Mutating a minibinder against the repressor NrdR

The target is the transcriptional repressor NrdR from Actinomycetes: MRCLFCRSDDTKVIDSRTSEDGISIRRRRECQLCKRRFSTLETASLTVIKRNGTSEPFRREKVVTGVHKACQGRPVTKADLAVLAQRVEESLRASGNSQVDSNDIGLAILPELLRLDQVAYIRFASVYQDFDSLEDFSRAVERLKNQ

The starting design is a 71-residue minibinder: MRFRLEADEDELPEEVREFIRRIVRIVRDKLGDRASLRIVPFKHEDEWIVHAAVTVGERRRLEAHFTLRLQ

Computed backbone of the complex, before any changes:
């Protein structure tokens, strides 16, 4: 990996630790040219594709801010939301795809939010899919069959 | 089909249980053994909410939200 300071490609890992969530590796690196040290976080690639075709890396913070309004006034702590964001990331990564869109993220949030707070789930779900009839559901299931 | 109900079935009203059976039948008939179905029913005020999550493989998903008004 290239040094952040002098841009030499001659850097080596001097320490590695798996993060507490088990899905990333924190590494301490030392440049062999300038001898400065820096840390890196290694994770499987996961990017979010925006509607306009641009991409950005997946960030847990965006999940938290995305559910914040739904959770207003609810007995939901910062720690609860951190766990929710971690589970959403794990769900998205379990698909094996390196790319997801914002709809995929919203759909991954729904079951985790339901486990956390039913009122927050109702507020959030109203944006995504509310089925009026089993006929509409049956048609949606049929479309899923043909993908 | 892999099916999970996230509730004690004995605590659900019969109308809710019948609605759930219809969801199960639709998914089983159209998707068969390829599907995983998770249903979470709960009461909110005077209504019942039924959340149904359908997956096929790792990428194909449908999350459905139903509101049932009993009586």
């Amino acid at each position: 990996m290239r040094c952040l300071f002098c841009r030499s490609d001659d850097t080596k890992v001097i320490d590695s630790r798996t993060s507490e969530d088990g899905i990333s590796i924190r590494r301490r690196r030392e440049c062999q040219l300038c001898k400065r040290r820096f840390s890196t976080l290694e994770t499987a690639s996961l990017t979010v594709i925006k509607r306009n075709g641009t991409s950005e890396p997946f960030r847990r913070e965006k999940v938290v801010t995305g559910v914040h309004k739904a959770c207003q006034g609810r007995p939901v702590t910062k720690a609860d939301l951190a766990v929710l964001a971690q589970r959403v990331e794990e769900s998205l990564r379990a698909s094996g795809n390196s790319q997801v869109d914002s709809n995929d993220i919203g759909l991954a949030i729904l079951p985790e939010l339901l486990r956390l707070d039913q009122v927050a789930y109702i507020r959030f779900a109203s944006v995504y899919q509310d089925f009026d009839s089993l006929e509409d559901f049956s048609r949606a299931v049929e479309r899923l069959k043909n993908q | 089909m892999r099916f999970r109900l996230e509730a004690d079935e004995d605590e659900l009203p019969e109308e809710v249980r019948e609605f759930i059976r219809r969801i199960v039948r639709i998914v089983r008939d159209k998707l068969g053994d390829r599907a995983s179905l998770r249903i979470v029913p709960f009461k909110h005020e005077d209504e019942w909410i039924v959340h149904a999550a359908v997956t096929v493989g790792e990428r194909r998903r449908l999350e459905a939200h139903f509101t049932l008004r009993l009586q």

The site is largely helical. The binder's first helix lies along target residues Leu134, Phe137 and Val141, while its strands reach Leu114, Tyr121 and the loop around Phe131. Below, residues numbered above 71 are the target's, and the others are the binder's unless noted. All structures and outcomes here are computed predictions, not assay results.

Round 1 makes E6M in a loop where Glu6 has no lasting target contact. Grafting it onto the starting design improves the predicted grip. The pose shifts, Met6 rests against Asp104, Leu107 and Ala108, and Arg4 gains a salt bridge to Asp104. Methionine probably helps by covering nonpolar surface and removing a negative charge near that aspartate. This variant becomes the working design, the base for further mutations.

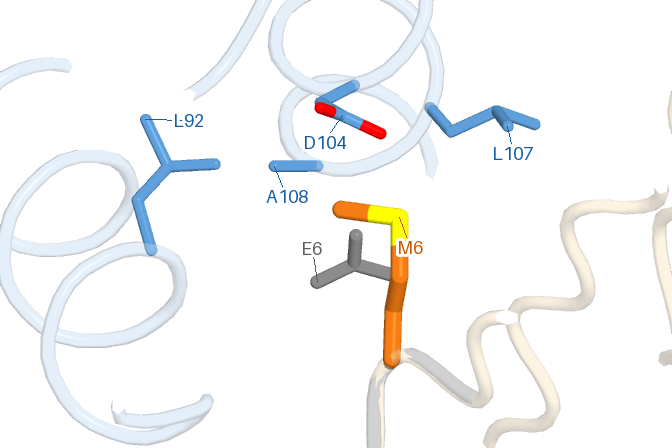
E6M with the old binder laid onto the new pose, showing the old side chain in gray, the new in orange, and target residues Leu92, Asp104, Leu107 and Ala108 in blue. In every panel, a dashed line is a polar contact in that particular model; only those that persist from model to model count as bonds in the text.

Round 2 combines I23L/K30R/R60F. In the helix, Ile23 touches Phe137, and Lys30 meets Ser138 and Val141 and pairs with Glu142. Arg60, on strand 4, has no steady partner. In simulations of the complex, the variant is predicted to bind less favorably than the working design. Leu23 adds Leu134, Phe60 meets Gln147, and Arg30 hydrogen bonds to Ser138 but loses the salt bridge. The cost cannot be assigned to any one mutation.

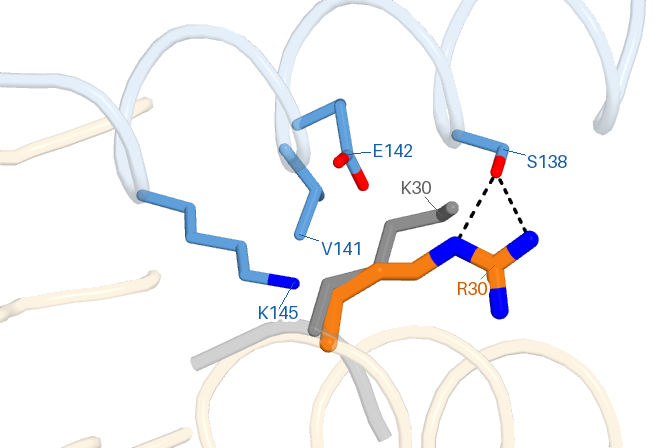
K30R beside target residues Ser138, Val141, Glu142 and Lys145.

Round 3 changes the unengaged Arg60 alone, as R60L. With it in place, predicted binding falls. Leu60 finds no partner either, so its own contacts do not explain the drop. The effect may be indirect, since His51 loses its hydrogen bond to Tyr121.

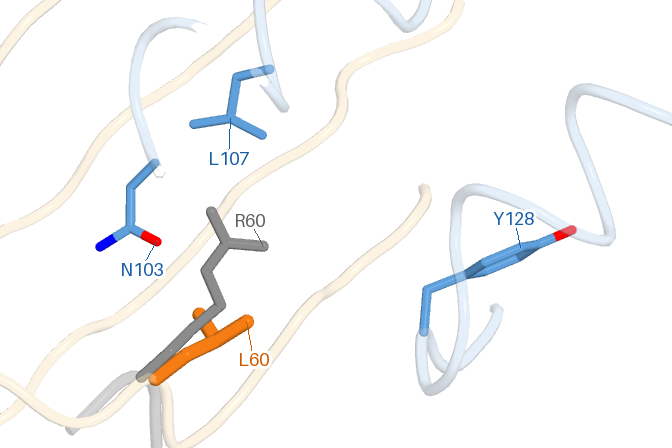
R60L with target residues Asn103, Leu107 and Tyr128.

Round 4 tries I23Y, where isoleucine leans on Phe137. Grafting it onto the working design loosens the modelled grip. Tyr23 still touches only Phe137, suggesting that its bulk and hydroxyl must be accommodated for little return.

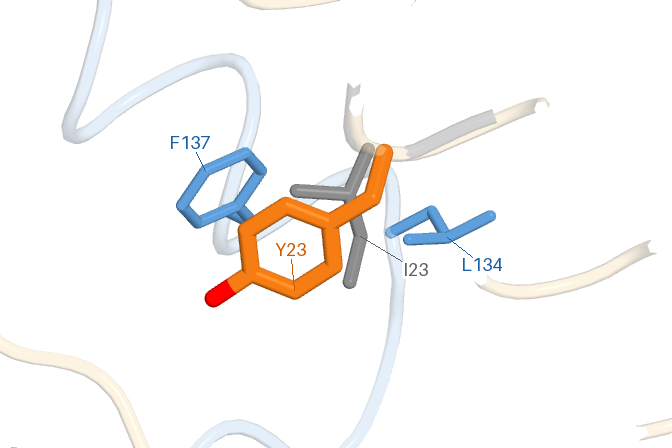
I23Y near target residues Leu134 and Phe137.

Round 5 makes F42K on strand 2, where Phe42 covers Leu110, Pro111 and Leu114. This variant is predicted to bind far less favorably, and no reliable pose emerges. A likely cause is the cost of burying a charge against a hydrophobic patch.

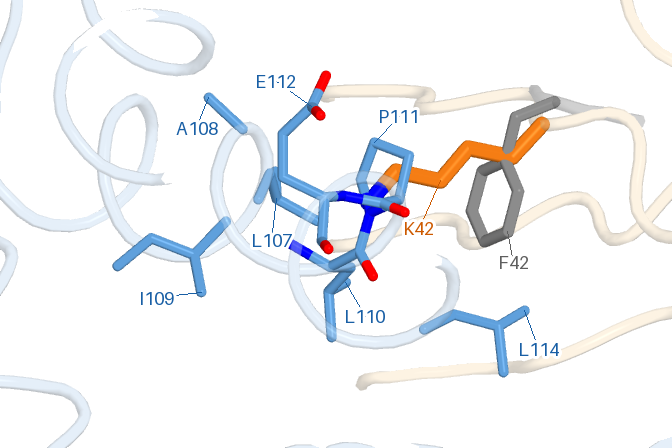
F42K laid onto the earlier pose, with target residues including Leu110, Pro111 and Leu114.

Round 6 combines F42M/A53S/E63L. Phe42 covers that same patch, Ala53 on strand 3 grazes Leu107, and Glu63 on strand 4 touches Tyr128 while its backbone pairs with that of Gln129. With these mutations in place, predicted binding rises sharply. Met42 keeps the patch and adds Tyr121, Ser53 hydrogen bonds to Asn103, and Leu63 adds Val127 to the existing contacts. A better nonpolar fit is plausible, though no mutation is isolated. All three enter the working design.

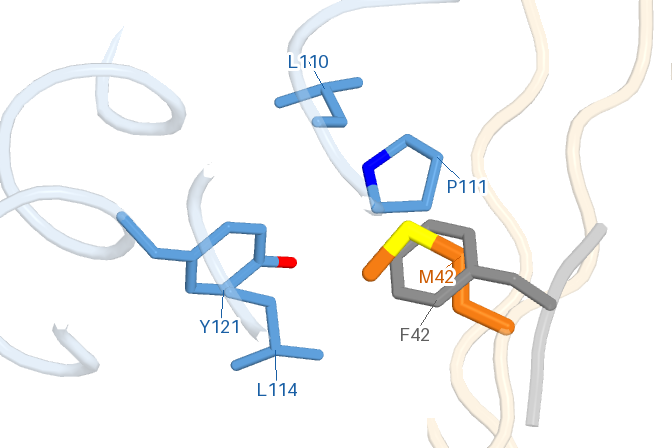
F42M among target residues Leu110, Pro111, Leu114 and Tyr121.

Round 7 tries L63V, where leucine lies against Val127 and Tyr128. Grafting it on loosens the predicted grip. Val63 retains Tyr128 and the backbone pairing but loses Val127, probably because it is too short to reach.

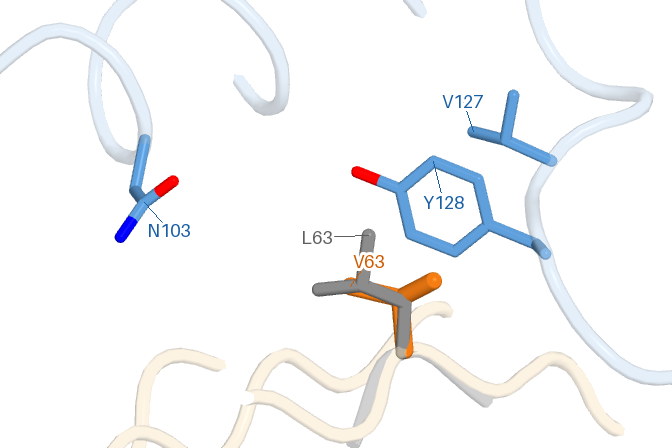
L63V with target residues Asn103, Val127 and Tyr128.

Round 8 combines R4Q/M6Q/A64M. Arg4 on strand 1 pairs with Asp104, Met6 covers Asp104, Leu107 and Ala108, and Ala64 on strand 4 sits against Phe131 and Phe137. In the modelled complex, the variant is expected to bind far less favorably. Gln4 and Gln6 trade the old contacts for hydrogen bonds to Asn97 and Ser91, respectively, while Met64 meets the same rings. Lost charge pairing, lost nonpolar cover and crowding could each contribute.

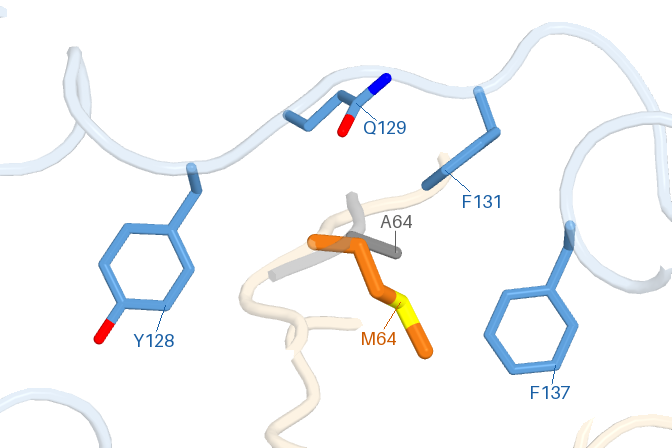
A64M beside target residues Tyr128, Gln129, Phe131 and Phe137.

Round 9 combines D10E/L63V/H65P. Asp10, in a loop, has no stable target contact, and Leu63 touches Val127 and Tyr128. His65 on strand 4 hydrogen bonds to Asp130 and pairs backbone to backbone with Gln129 and Phe131. With these in place, computed binding falls steeply. Glu10 remains unengaged, Val63 moves to Leu107, and Pro65 meets Ala125 and Gln129. Backbone pairing disappears at 63 and 65. Proline has no amide hydrogen to donate, so it probably disrupts the strand edge, adding to the penalty already seen for L63V.

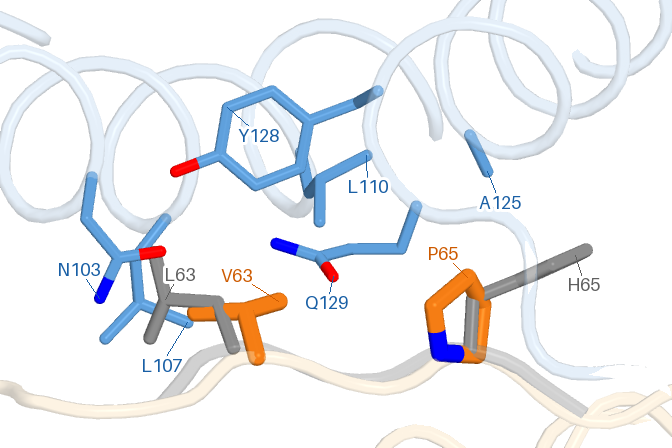
L63V/H65P with the old binder laid onto the new pose, near target residues Leu107, Ala125, Tyr128 and Gln129.

Round 10 makes A64Y, where alanine faces Phe131 and Phe137. Grafting it on greatly loosens the modelled grip. Tyr64 adds Ala140 and a hydrogen bond to Gln129, but Leu62 loses Phe131 and Ile26 loses Val141. The large ring seems to gain its contacts by disturbing the surrounding fit.

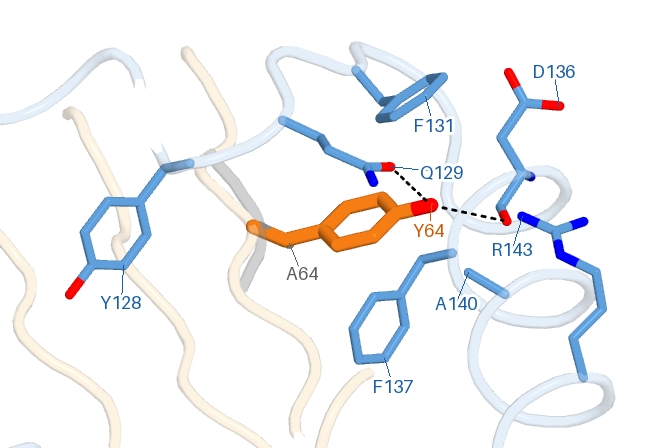
A64Y among target residues including Gln129, Phe131, Phe137 and Ala140.

Round 11 tries L63R at the contact with Val127 and Tyr128. In simulations, the variant is predicted to bind far less favorably. Arg63 gives up these residues and the pairing with Gln129, hydrogen bonds to Ser102, and lies against the target's Arg51. Repulsion between like charges may compound the loss of the loop contacts.

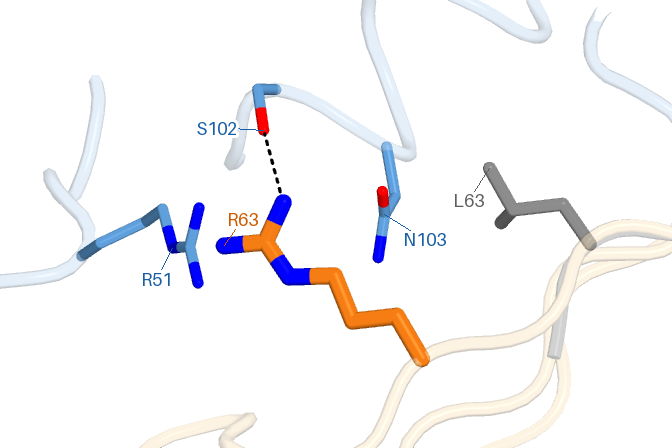
L63R with the old binder laid onto the new pose, near target residues Arg51, Ser102 and Asn103.

Round 12 combines K30L/R38V/R59G. Lys30 pairs with Glu142, Arg38 on strand 2 forms salt bridges to Asp101 and Asp104 and touches Leu107, and loop residue Arg59 brushes the target's Arg51. With these in place, predicted binding stays about level. Leu30 keeps Ser138 and Val141, Val38 keeps Leu107, and Gly59 has no steady partner. The lost salt bridges may be worth little, or the mutations may offset one another. None is kept.

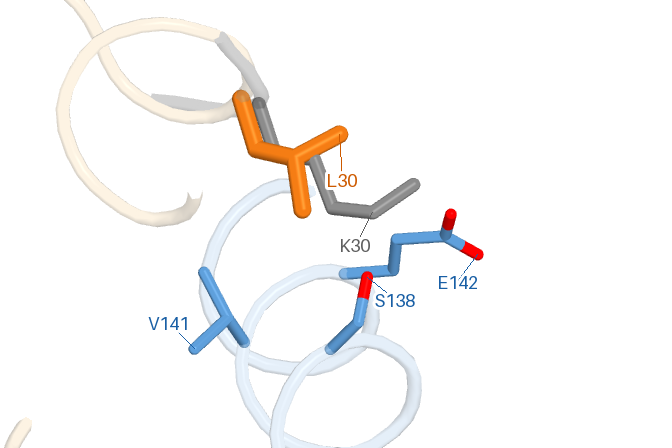
K30L beside target residues Ser138, Val141 and Glu142.

Round 13 makes R38T, replacing the arginine that reaches Asp101, Asp104 and Leu107. Grafting it on leaves the predicted grip essentially unchanged. Thr38 hydrogen bonds to Asp104 and still touches Leu107. Salt bridges here appear dispensable, perhaps because water competes for the charges. The working design retains Arg38.

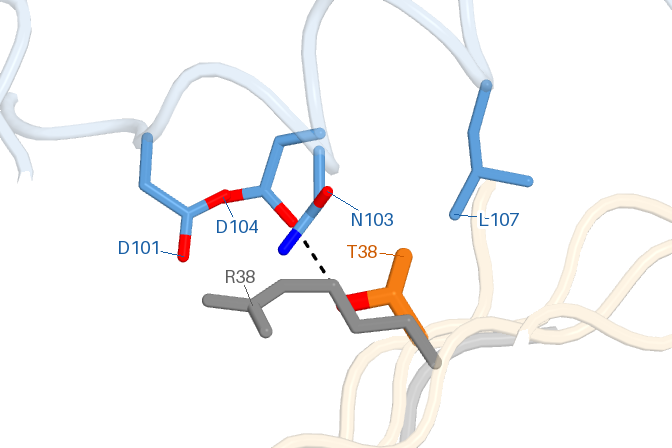
R38T with target residues Asp101, Asn103, Asp104 and Leu107.

Round 14 tries V40W on strand 2, where valine rests on Leu107 and Pro111. The variant's computed binding is far less favorable than the working design's. Trp40 adds Ala108, while Met6 loses Leu107 and Ala108. Met6 loses the same contacts in round 13 without a clear penalty, so crowding by the bulky ring is the likelier explanation.

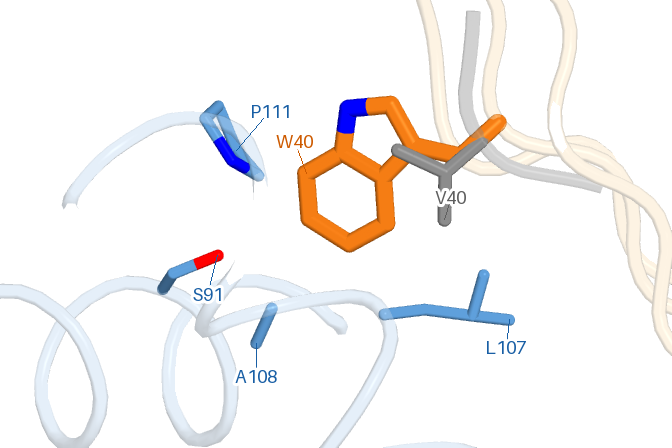
V40W near target residues Ser91, Leu107, Ala108 and Pro111.

Round 15 makes H65R, where histidine hydrogen bonds to Asp130 and its backbone pairs with Gln129 and Phe131. With it in place, predicted binding rises. Arg65 preserves the pairing, forms a salt bridge to Asp130 and hydrogen bonds to Tyr121. Its reach and charge probably suit this acidic spot on the loop. H65R joins the working design.

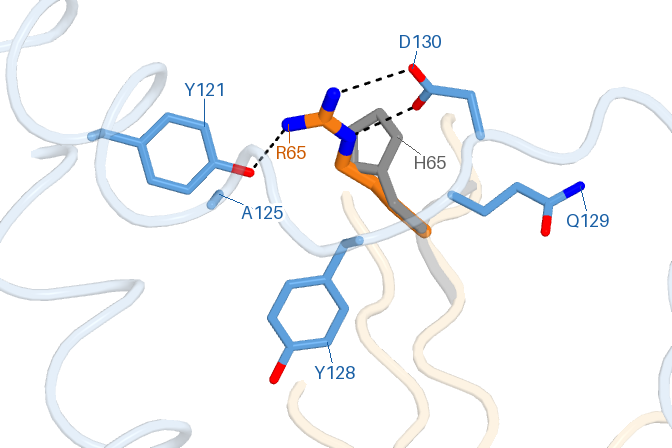
H65R among target residues Tyr121, Ala125, Tyr128, Gln129 and Asp130.

Round 16 combines F19V/R28E/R38T. In the helix, Phe19 touches Leu134 and Arg28 has no lasting target contact, while Arg38 meets Asp101, Asp104 and Leu107. Grafting these onto the working design loosens the predicted grip. Val19 loses Leu134, Glu28 stays unengaged, Thr38 behaves as before, and Arg65 loses its bond to Tyr121. Because R38T alone is roughly neutral in round 13, suspicion falls on the helix mutations, though neither is isolated.

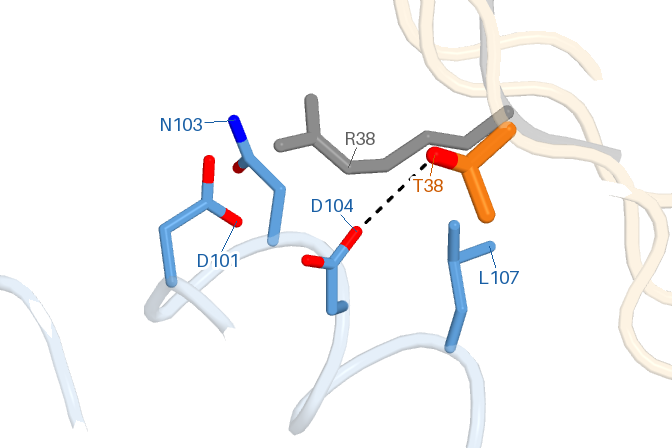
R38T in the combined variant, with target residues Asp101, Asn103, Asp104 and Leu107.

The best design overall is that of round 15, which carries E6M/F42M/A53S/E63L/H65R. It has a confidently modelled interface and is predicted to bind far better than the start.

Its sequence is: MRFRLMADEDELPEEVREFIRRIVRIVRDKLGDRASLRIVPMKHEDEWIVHASVTVGERRRLLARFTLRLQ

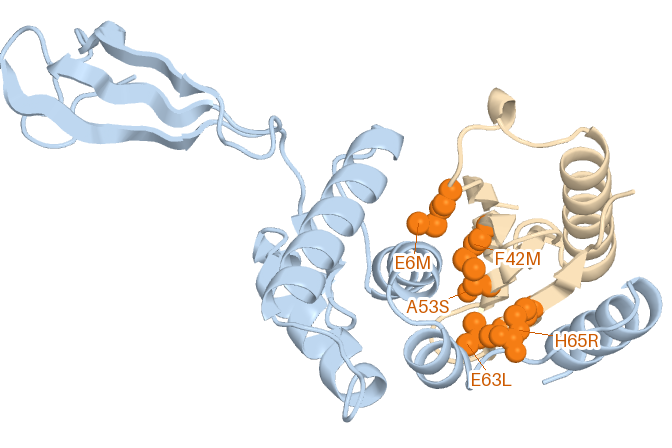
The final complex, with the target in pale blue, the binder in pale orange, and side chains that differ from the start as orange spheres.

Against this target, the predictions favor a binder whose strand 4 pairs with the backbone of Gln129 and Phe131. Along that strand they prefer leucine at 63 to reach Val127 and Tyr128, a small residue at 64, and arginine at 65 for Asp130 and Tyr121. They also favor moderately sized nonpolar side chains, Met6, Val40 and Met42, over the target surface from Leu107 to Leu114. Phe19, Ile23, Ile26, Leu62 and Phe66 cover the hydrophobic face around Leu134 and Phe137, although the last three go untested. Position 38 appears tolerant, whereas Arg60 is better retained. The models disfavor charge at 42 or 63, large rings at 40 or 64, tyrosine at 23 and, probably, proline in the paired strand.